# Changing a nanobody against a bacterial metallopeptidase domain

The target was a bacterial protein annotated as containing a phage metallopeptidase domain; the sequence used may be only one domain of it.

Target sequence: MPDIVIDVLRPGRGHRHVVRKRDVEAFIELIPDWAELSRGLSAVILDEGGDCDGYYAAGRVIAICAFERDLVVDRDAEYVRAHAGIFERLGVETEPHAEGALVHFTRGTARAFLLLHVFLHELGHHVDRMTTRSRHDCARGEPFAEAFAFELEERVRAAYFRKIGLD

Starting nanobody: EVQLVESGGGLVQAGGSLRLSCAASGRLSSNSITGWFRQAPGKERTFVARISKKSGSTYYADSVKGRFTISRDNAKNTVYLQMNSLKPEDTAIYYCAAIEPSSRHDAEEYWGQGTQVTVSS

Here is the predicted structure of the unmutated complex.
């Protein structure tokens, strides 16, 4: 049973929490070596929506942000290319246009994306921080966190898909 | 480039109060989050409180809830931490930090130099 603090803040105008406290609790049960990977983590917060879907703060806090209420979002071409693989694996439809694509989430696929990619990405930042002994800029950064997220998604995705059929 | 300058630290007796200020000298987006962190001697830096620029939404570490209040003055581009009922355990260097979105799942961090708070018994 996890003993991590999970706090829920107001989602903000135009946003809703598609990931709830119980969704995080259930998800971390699926993560191999959670106790080790989360060592030193102060909290997870479900934060208000904004320009990010999530972030990691150096005070050892993972934030997962409220999602756009209408669930159809406009993303640039680079973002769509970088995430095309996970969109396909989750069954997220993309509708191309000249500058990028409209990404058609459901509440369920938004939740899956926030957990299987965004949460794991922020966990990657935490692992990077805790395995880098210097407080300085020697951390491996964004490339490490992205690779961490995709590698861990591969390890947990099947179990997650089985679980959402019961949700 | 954003620079953050903390002020207001000092020596205070237990039970006393201090108000810290964090003035920003650059542009932060409307979605930026400004927070306070602290580092006690021999310990790692820990989260204290944060405030959203857009909504004014606040969040506090359990150890300071009810005693500390974070607030923002947009006209002065300054964030405050009102610290009441101070305890020796609150002794630390207090750092201001701004969290600026850089992608959908990451953010840049800007840090001040810190201000010492010492609470004597």
């Amino acid at each position: 049973m996890p003993d991590i603090v999970i706090d829920v803040l107001r989602p903000g105008r135009g946003h809703r929490h598609v990931v709830r406290k119980r969704d995080v609790e259930a998800f971390i049960e699926l993560i191999p070596d959670w106790a080790e990977l989360s060592r030193g983590l102060s909290a997870v917060i479900l934060d208000e929506g904004g320009d990010c879907d999530g972030y990691y703060a150096a005070g050892r806090v993972i934030a997962i942000c409220a999602f756009e209420r209408d669930l159809v979002v406009d993303r640039d071409a680079e973002y769509v290319r970088a995430h095309a693989g996970i969109f396909e694996r989750l069954g997220v439809e993309t509708e191309p246009h000249a500058e990028g694509a409209l990404v058609h989430f459901t509440r369920g696929t938004a939740r899956a994306f926030l957990l299987l990619h965004v949460f794991l990405h922020e966990l990657g930042h935490h692992v990077d921080r805790m395995t880098t002994r210097s407080r300085h800029d020697c951390a491996r950064g964004e490339p490490f966190a992205e690779a961490f997220a995709f590698e861990l998604e591969e390890r947990v995705r099947a179990a997650y898909f089985r679980k959402i059929g019961l949700d | 480039e954003v620079q953050l300058v903390e002020s207001g630290g000092g020596l205070v007796q237990a039970g006393g109060s201090l108000r810290l200020s964090c003035a920003a000298s650059g542009r932060l987006s409307s979605n930026s989050i400004t927070g306070w962190f602290r580092q006690a001697p021999g310990k790692e830096r820990t989260f204290v409180a944060r405030i959203s620029k857009k909504s004014g939404s606040t969040y506090y570490a359990d150890s300071v809830k009810g005693r500390f209040t974070i607030s923002r003055d947009n006209a002065k581009n300054t964030v405050y931490l009102q610290m009441n009922s101070l305890k020796p355990e609150d002794t630390a260097i207090y750092y201001c930090a701004a969290i600026e979105p850089s992608s959908r799942h990451d953010a840049e961090e800007y840090w001040g130099q810190g201000t010492q708070v010492t609470v004597s018994s």

The site combined an acidic stretch from target Asp47 to Asp53, a neighbouring strand carrying Tyr55 and Tyr56, and helices bearing Tyr79, Val118, His121 and Glu142. Numbering is sequential along each chain, not an antibody scheme.

All structures and binding outcomes here were computed, so however reasonable they look, none is a measurement. Each variant was made from, and compared with, the best design so far, called the incumbent.

## Variant 1: aspartate 106 to arginine

Binder Asp106, in CDR3, hydrogen-bonded to target His125 and lay against the like-charged Glu142. With arginine there, the variant scored far below the starting design. It could not be placed reliably on the target. Although the charge seemed complementary, arginine was probably too long for this spot.

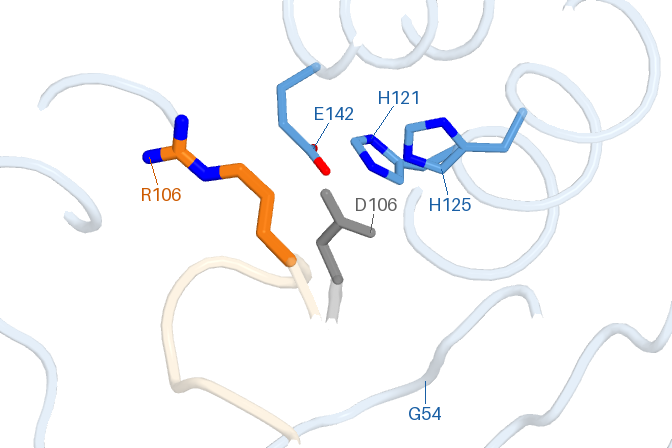
Aspartate 106 to arginine near target His121, His125 and Glu142, with the old side chain gray, the new one orange and target residues blue. Here and below, any dashes link polar atoms that lie close in one sampled model; the description keeps to bonds found in a majority of the models.

## Variant 2: arginine 50 to glutamate

In CDR2, binder Arg50 formed a salt bridge with target Asp47. Reversing its charge put the variant far below the incumbent. No dependable pose emerged, plausibly because an attraction had become a repulsion between acids.

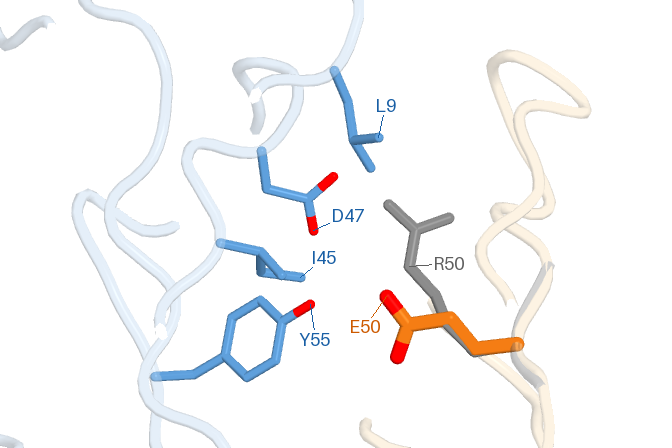
Arginine 50 to glutamate, laid onto the earlier pose, near target Asp47 and Tyr55.

## Variant 3: arginine 104 to tryptophan, aspartate 106 to serine, glutamate 109 to phenylalanine

Binder Arg104 paired with target Asp53, Asp106 sat beside Glu142, and Glu109 hydrogen-bonded to the Ala58 backbone. This variant scored above the incumbent and replaced it.

Trp104 rested against target Glu78, Tyr79, Ala82 and His83, Ser106 made a backbone hydrogen bond with Gly54, and Phe109 touched Ala57. Removing an acid next to Glu142 may have helped, but no change was isolated.

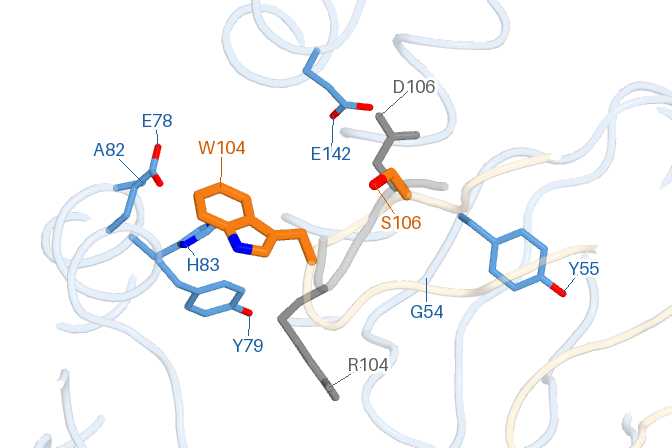
Arginine 104 to tryptophan and aspartate 106 to serine, with target Gly54, Tyr79, His83 and Glu142.

## Variant 4: histidine 105 to leucine

Binder His105 now hydrogen-bonded to target Asp53, His83 and His117. Leucine scored above it and was carried forward. The new side chain gave up those bonds and nestled against target Val118 and His121. Burying a polar ring costs hydration, so this pocket probably suited a hydrocarbon better.

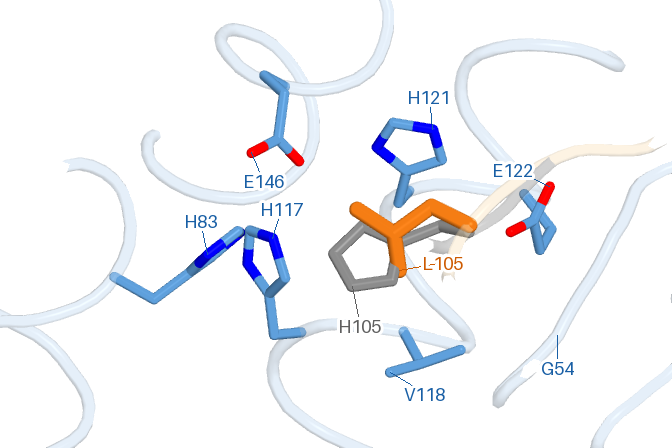
Histidine 105 to leucine among target His83, His117, Val118 and His121.

## Variant 5: threonine 34 to isoleucine, isoleucine 99 to threonine, tryptophan 104 to arginine, phenylalanine 109 to glutamate

Binder Thr34 had no lasting contact, and Ile99 grazed target Tyr55. Trp104 lay against target Asp51, Cys52, Arg75 and Tyr79, and Phe109 against Ala57 and Ala58. Scoring above the incumbent, the combination took its place.

Ile34 stayed clear of the target, while Thr99 hydrogen-bonded to the target's Ala58 backbone. Arg104 formed salt bridges with target Asp53 and Glu68, and Glu109 with Arg129. Better charge pairing is a reasonable explanation, though the credit could not be divided.

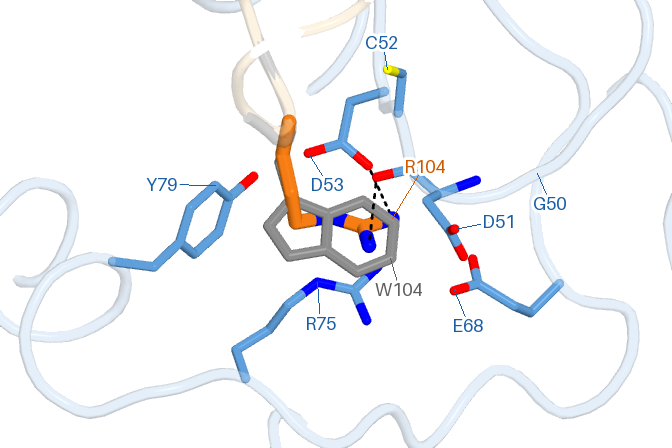
Tryptophan 104 to arginine, with target Asp53, Glu68, Arg75 and Tyr79.

## Variant 6: serine 55 to lysine, tyrosine 59 to methionine, serine 103 to valine, leucine 105 to histidine

Binder Ser55 hydrogen-bonded to target Glu48, and Tyr59 to Asp7 while also covering Leu9 and Ile45. Ser103 brushed target Cys52, and Leu105 occupied its pocket. The result scored far below the incumbent.

Lys55 touched target Glu48 without a salt bridge, Met59 retained only Ile45, and Val103 met Cys52 and Tyr79. His105 left the pocket, merely skimming target Glu142. The lost hydrogen bonds and vacated pocket could each have contributed.

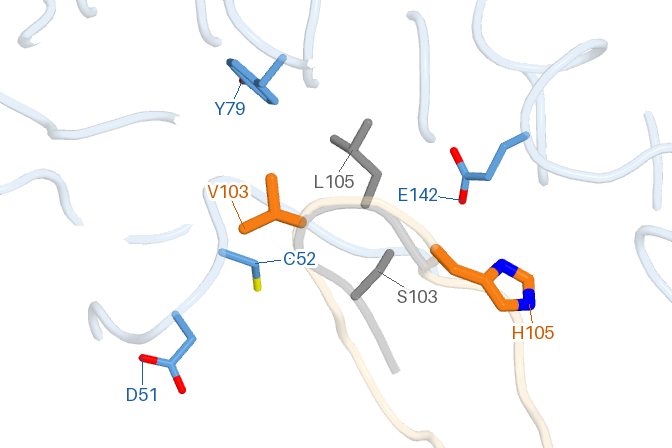
Leucine 105 to histidine and serine 103 to valine, with the old binder laid onto the new pose, near target Cys52, Tyr79 and Glu142.

## Variant 7: serine 55 to alanine, proline 101 to alanine, leucine 105 to phenylalanine, glutamate 109 to aspartate

Binder Ser55 bonded to target Glu48, Pro101 touched Cys52, Leu105 met Val118 and His121, and Glu109 paired with Arg129. Together the changes scored far below the incumbent.

Ala55 lost its bond, Ala101 still touched target Cys52, and the shorter Asp109 no longer paired with Arg129. Phe105 reached more of the pocket, but binder Arg104 lost target Glu68. The extra packing apparently could not offset the polar losses, or itself caused crowding.

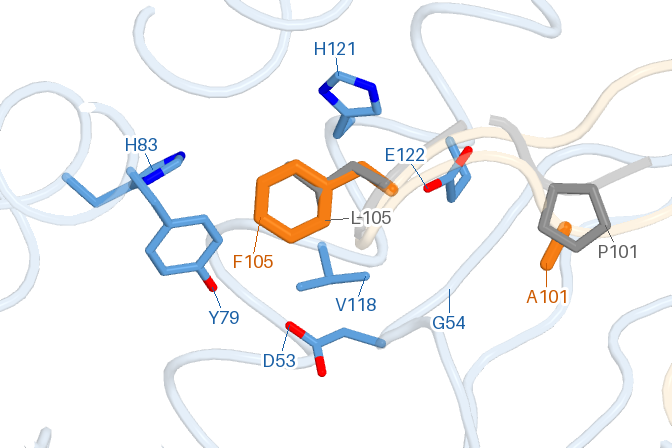
Leucine 105 to phenylalanine and proline 101 to alanine, with target Asp53, Tyr79, Val118 and His121.

## Variant 8: serine 52 to arginine

Binder Ser52 only just reached target Glu48. The arginine variant scored above the incumbent and succeeded it. Arg52 formed salt bridges with target Asp47 and Glu48, suggesting that a long, positive side chain could use acids that serine had left largely unengaged.

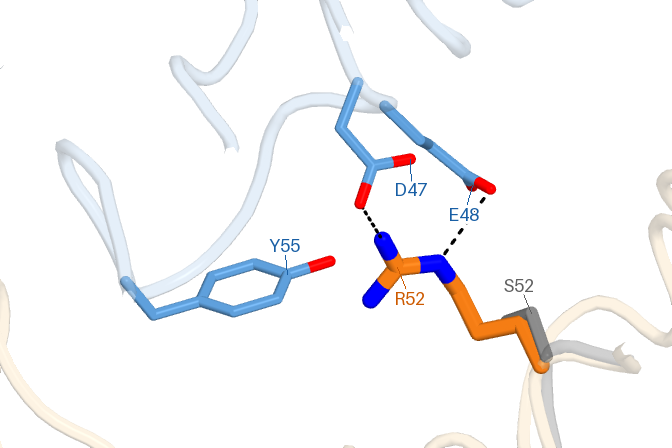
Serine 52 to arginine beside target Asp47, Glu48 and Tyr55.

## Variant 9: isoleucine 33 to leucine

In CDR1, binder Ile33 leaned on target Tyr55. Leucine scored about level with it, so the incumbent stayed. Leu33 touched the same ring, which seemed to accept either shape of aliphatic side chain.

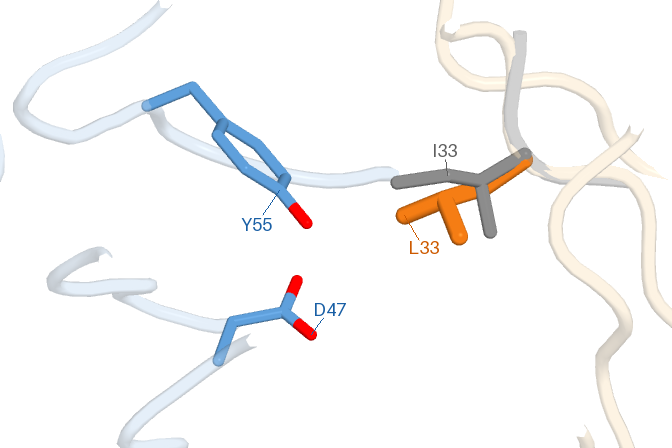
Isoleucine 33 to leucine near target Asp47 and Tyr55.

## Variant 10: lysine 53 to arginine, serine 102 to isoleucine, alanine 107 to threonine

Binder Lys53 and Ser102 had no persistent contacts, and Ala107 lightly touched target Tyr55 and Tyr56. This variant scored below the incumbent.

Arg53 and Ile102 remained unengaged, while the Thr107 backbone hydrogen-bonded to target Glu142. Elsewhere, binder Arg52 lost its salt bridge to target Glu48 and Pro101 slipped off Cys52, so the cost may have been indirect.

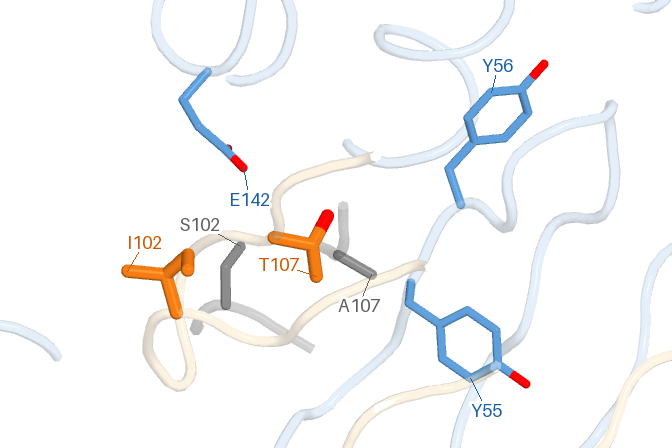
Alanine 107 to threonine and serine 102 to isoleucine, with target Tyr55, Tyr56 and Glu142.

## Variant 11: asparagine 31 to tyrosine, serine 106 to histidine, glutamate 109 to lysine

Binder Asn31 hydrogen-bonded to target Asp51, and Ser106 to His125 and Glu142, while Glu109 paired with Arg129. The variant scored far below the incumbent.

Tyr31 touched target Asp51 without bonding, His106 kept Glu142 but lost His125, and Lys109 lay along Tyr56 to Ala58 without the salt bridge. Bulk at 106 and positive charge near target Arg129 were both possible culprits.

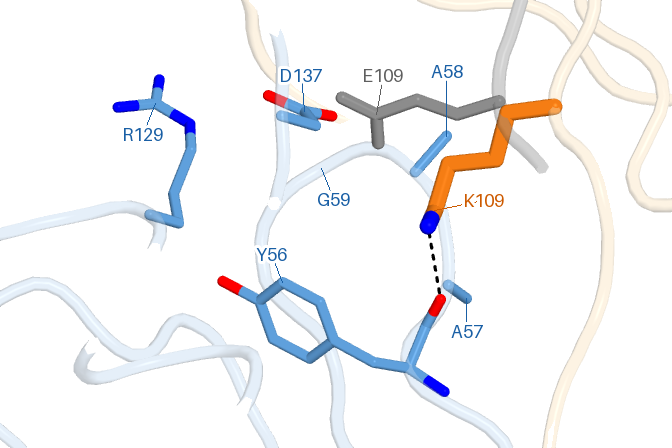
Glutamate 109 to lysine, with target Tyr56, Ala58, Arg129 and Asp137.

## Variant 12: glutamate 109 to phenylalanine

Binder Glu109 touched target Ala58 and paired with Arg129. Changed alone, phenylalanine scored above glutamate and entered the incumbent.

The pose shifted, and Phe109 settled against target Tyr56, His125 and Cys138. Burying the ring there probably outweighed the lost salt bridge. The opposite change had been part of variant 5, a reminder that a successful group does not vouch for each member.

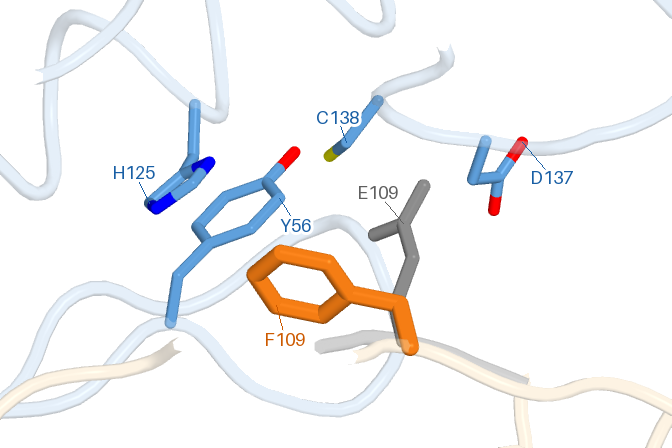
Glutamate 109 to phenylalanine, with the old binder laid onto the new pose, near target Tyr56, His125 and Cys138.

## Variant 13: arginine 52 to glutamate, serine 106 to asparagine, alanine 107 to valine

Binder Arg52 paired with target Asp47, Ser106 hydrogen-bonded with Tyr56, His121, Glu122 and His125, and Ala107 bonded through its backbone to Glu142. The replacements scored far below the incumbent.

The complex had no trustworthy arrangement. Charge repulsion at 52 and crowding at 106 and 107 were plausible causes that could not be separated.

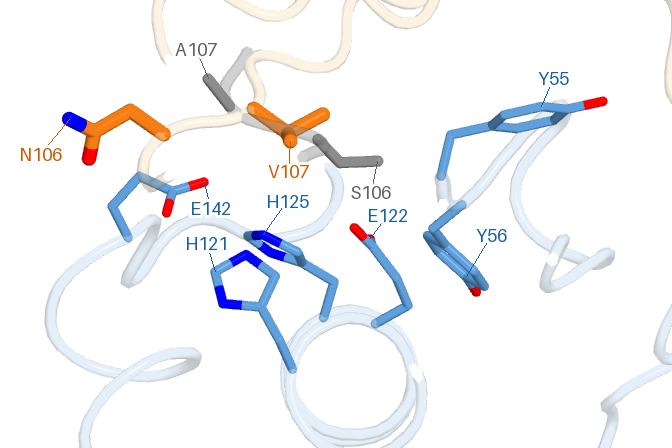
Serine 106 to asparagine and alanine 107 to valine, laid onto the earlier pose, near target Tyr56, Glu122, His125 and Glu142.

## Variant 14: arginine 52 to methionine

Besides pairing with target Asp47, binder Arg52 hydrogen-bonded to the Glu48 backbone and lay against Tyr55. Methionine scored below the incumbent. In a shifted pose it kept only a contact with target Glu48, implying that length could not substitute for charge and hydrogen bonding.

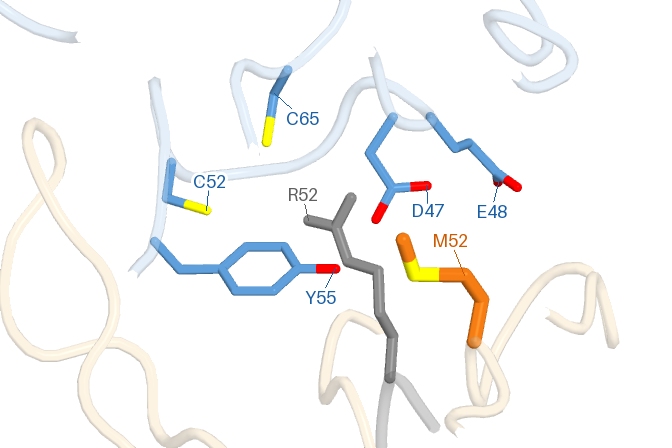
Arginine 52 to methionine, with target Asp47, Glu48 and Tyr55.

## Variant 15: arginine 52 to tyrosine

The incumbent's Arg52 again engaged target Asp47, Glu48 and Tyr55. With tyrosine, the design scored far below the incumbent. Tyr52 hydrogen-bonded to target Asp47 and touched Glu48, but the pose moved. A rigid, neutral ring seemed a poor replacement for a flexible cation, although the contacts did not explain why it fell further than methionine.

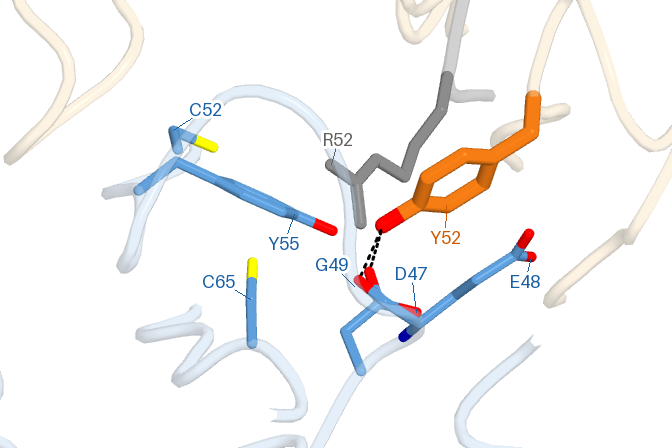
Arginine 52 to tyrosine, with target Asp47, Glu48 and Tyr55.

## Variant 16: isoleucine 33 to tyrosine, lysine 54 to glutamine, proline 101 to valine, serine 103 to alanine

Binder Ile33 touched target Tyr55, Lys54 paired with Asp51, Pro101 met Cys52, and Ser103 grazed Glu78 and Tyr79. This set scored far below the incumbent.

The pose shifted, with Tyr33 hydrogen-bonding to target Asp47 and Val101 touching Cys52 and Tyr55, while Gln54 and Ala103 held no steady contact. Losing the salt bridge, or proline's restraint on the loop, may have mattered.

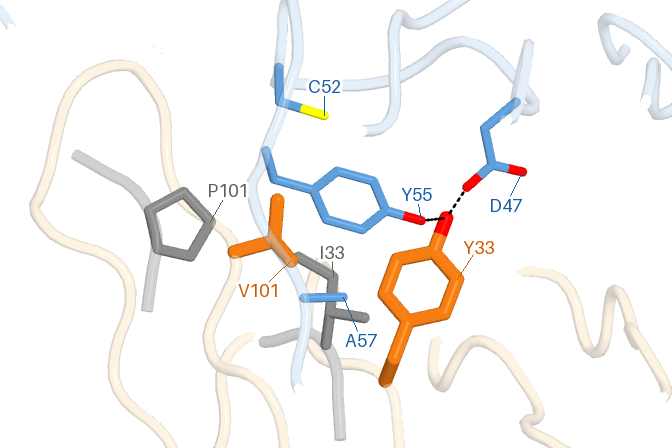
Isoleucine 33 to tyrosine and proline 101 to valine, with target Asp47, Cys52 and Tyr55.

## The final design

Variant 12 was the best overall, scoring far above the start with a confidently predicted interface. Its changed residues were Ile34, Arg52, Thr99, Leu105, Ser106 and Phe109.

Final sequence: EVQLVESGGGLVQAGGSLRLSCAASGRLSSNSIIGWFRQAPGKERTFVARIRKKSGSTYYADSVKGRFTISRDNAKNTVYLQMNSLKPEDTAIYYCAATEPSSRLSAEFYWGQGTQVTVSS

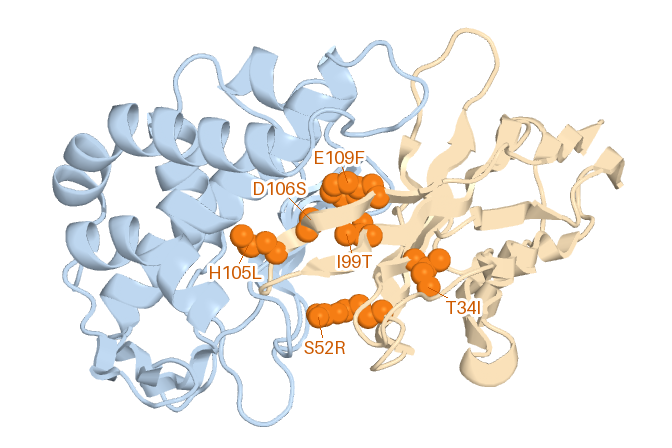
The final complex, with the target pale blue, the binder pale orange and side chains that differ from the start as orange spheres.

## What this target wants from a binder

The predictions favored positive charge along the target's acidic stretch. Single changes supported binder Arg50 and Arg52 facing target Asp47. Binder Lys54 paired with target Asp51, and Arg104 with Asp53 and Glu68, though neither was tested alone.

They also favored well-fitted hydrophobic groups: binder Leu105 against target Val118 and His121, Phe109 against Tyr56, His125 and Cys138, and isoleucine or leucine at 33 against Tyr55. Small residues appeared to suit binder positions 106 and 107, near target Glu122 and Glu142, mostly on evidence from grouped changes. The binder's Tyr59 and framework residues Arg45, Phe47 and Trp111 extended the modelled interface.

The predictions argued against an acid at binder position 50, an acidic or neutral replacement for Arg52, histidine at 105 and bulk at 106.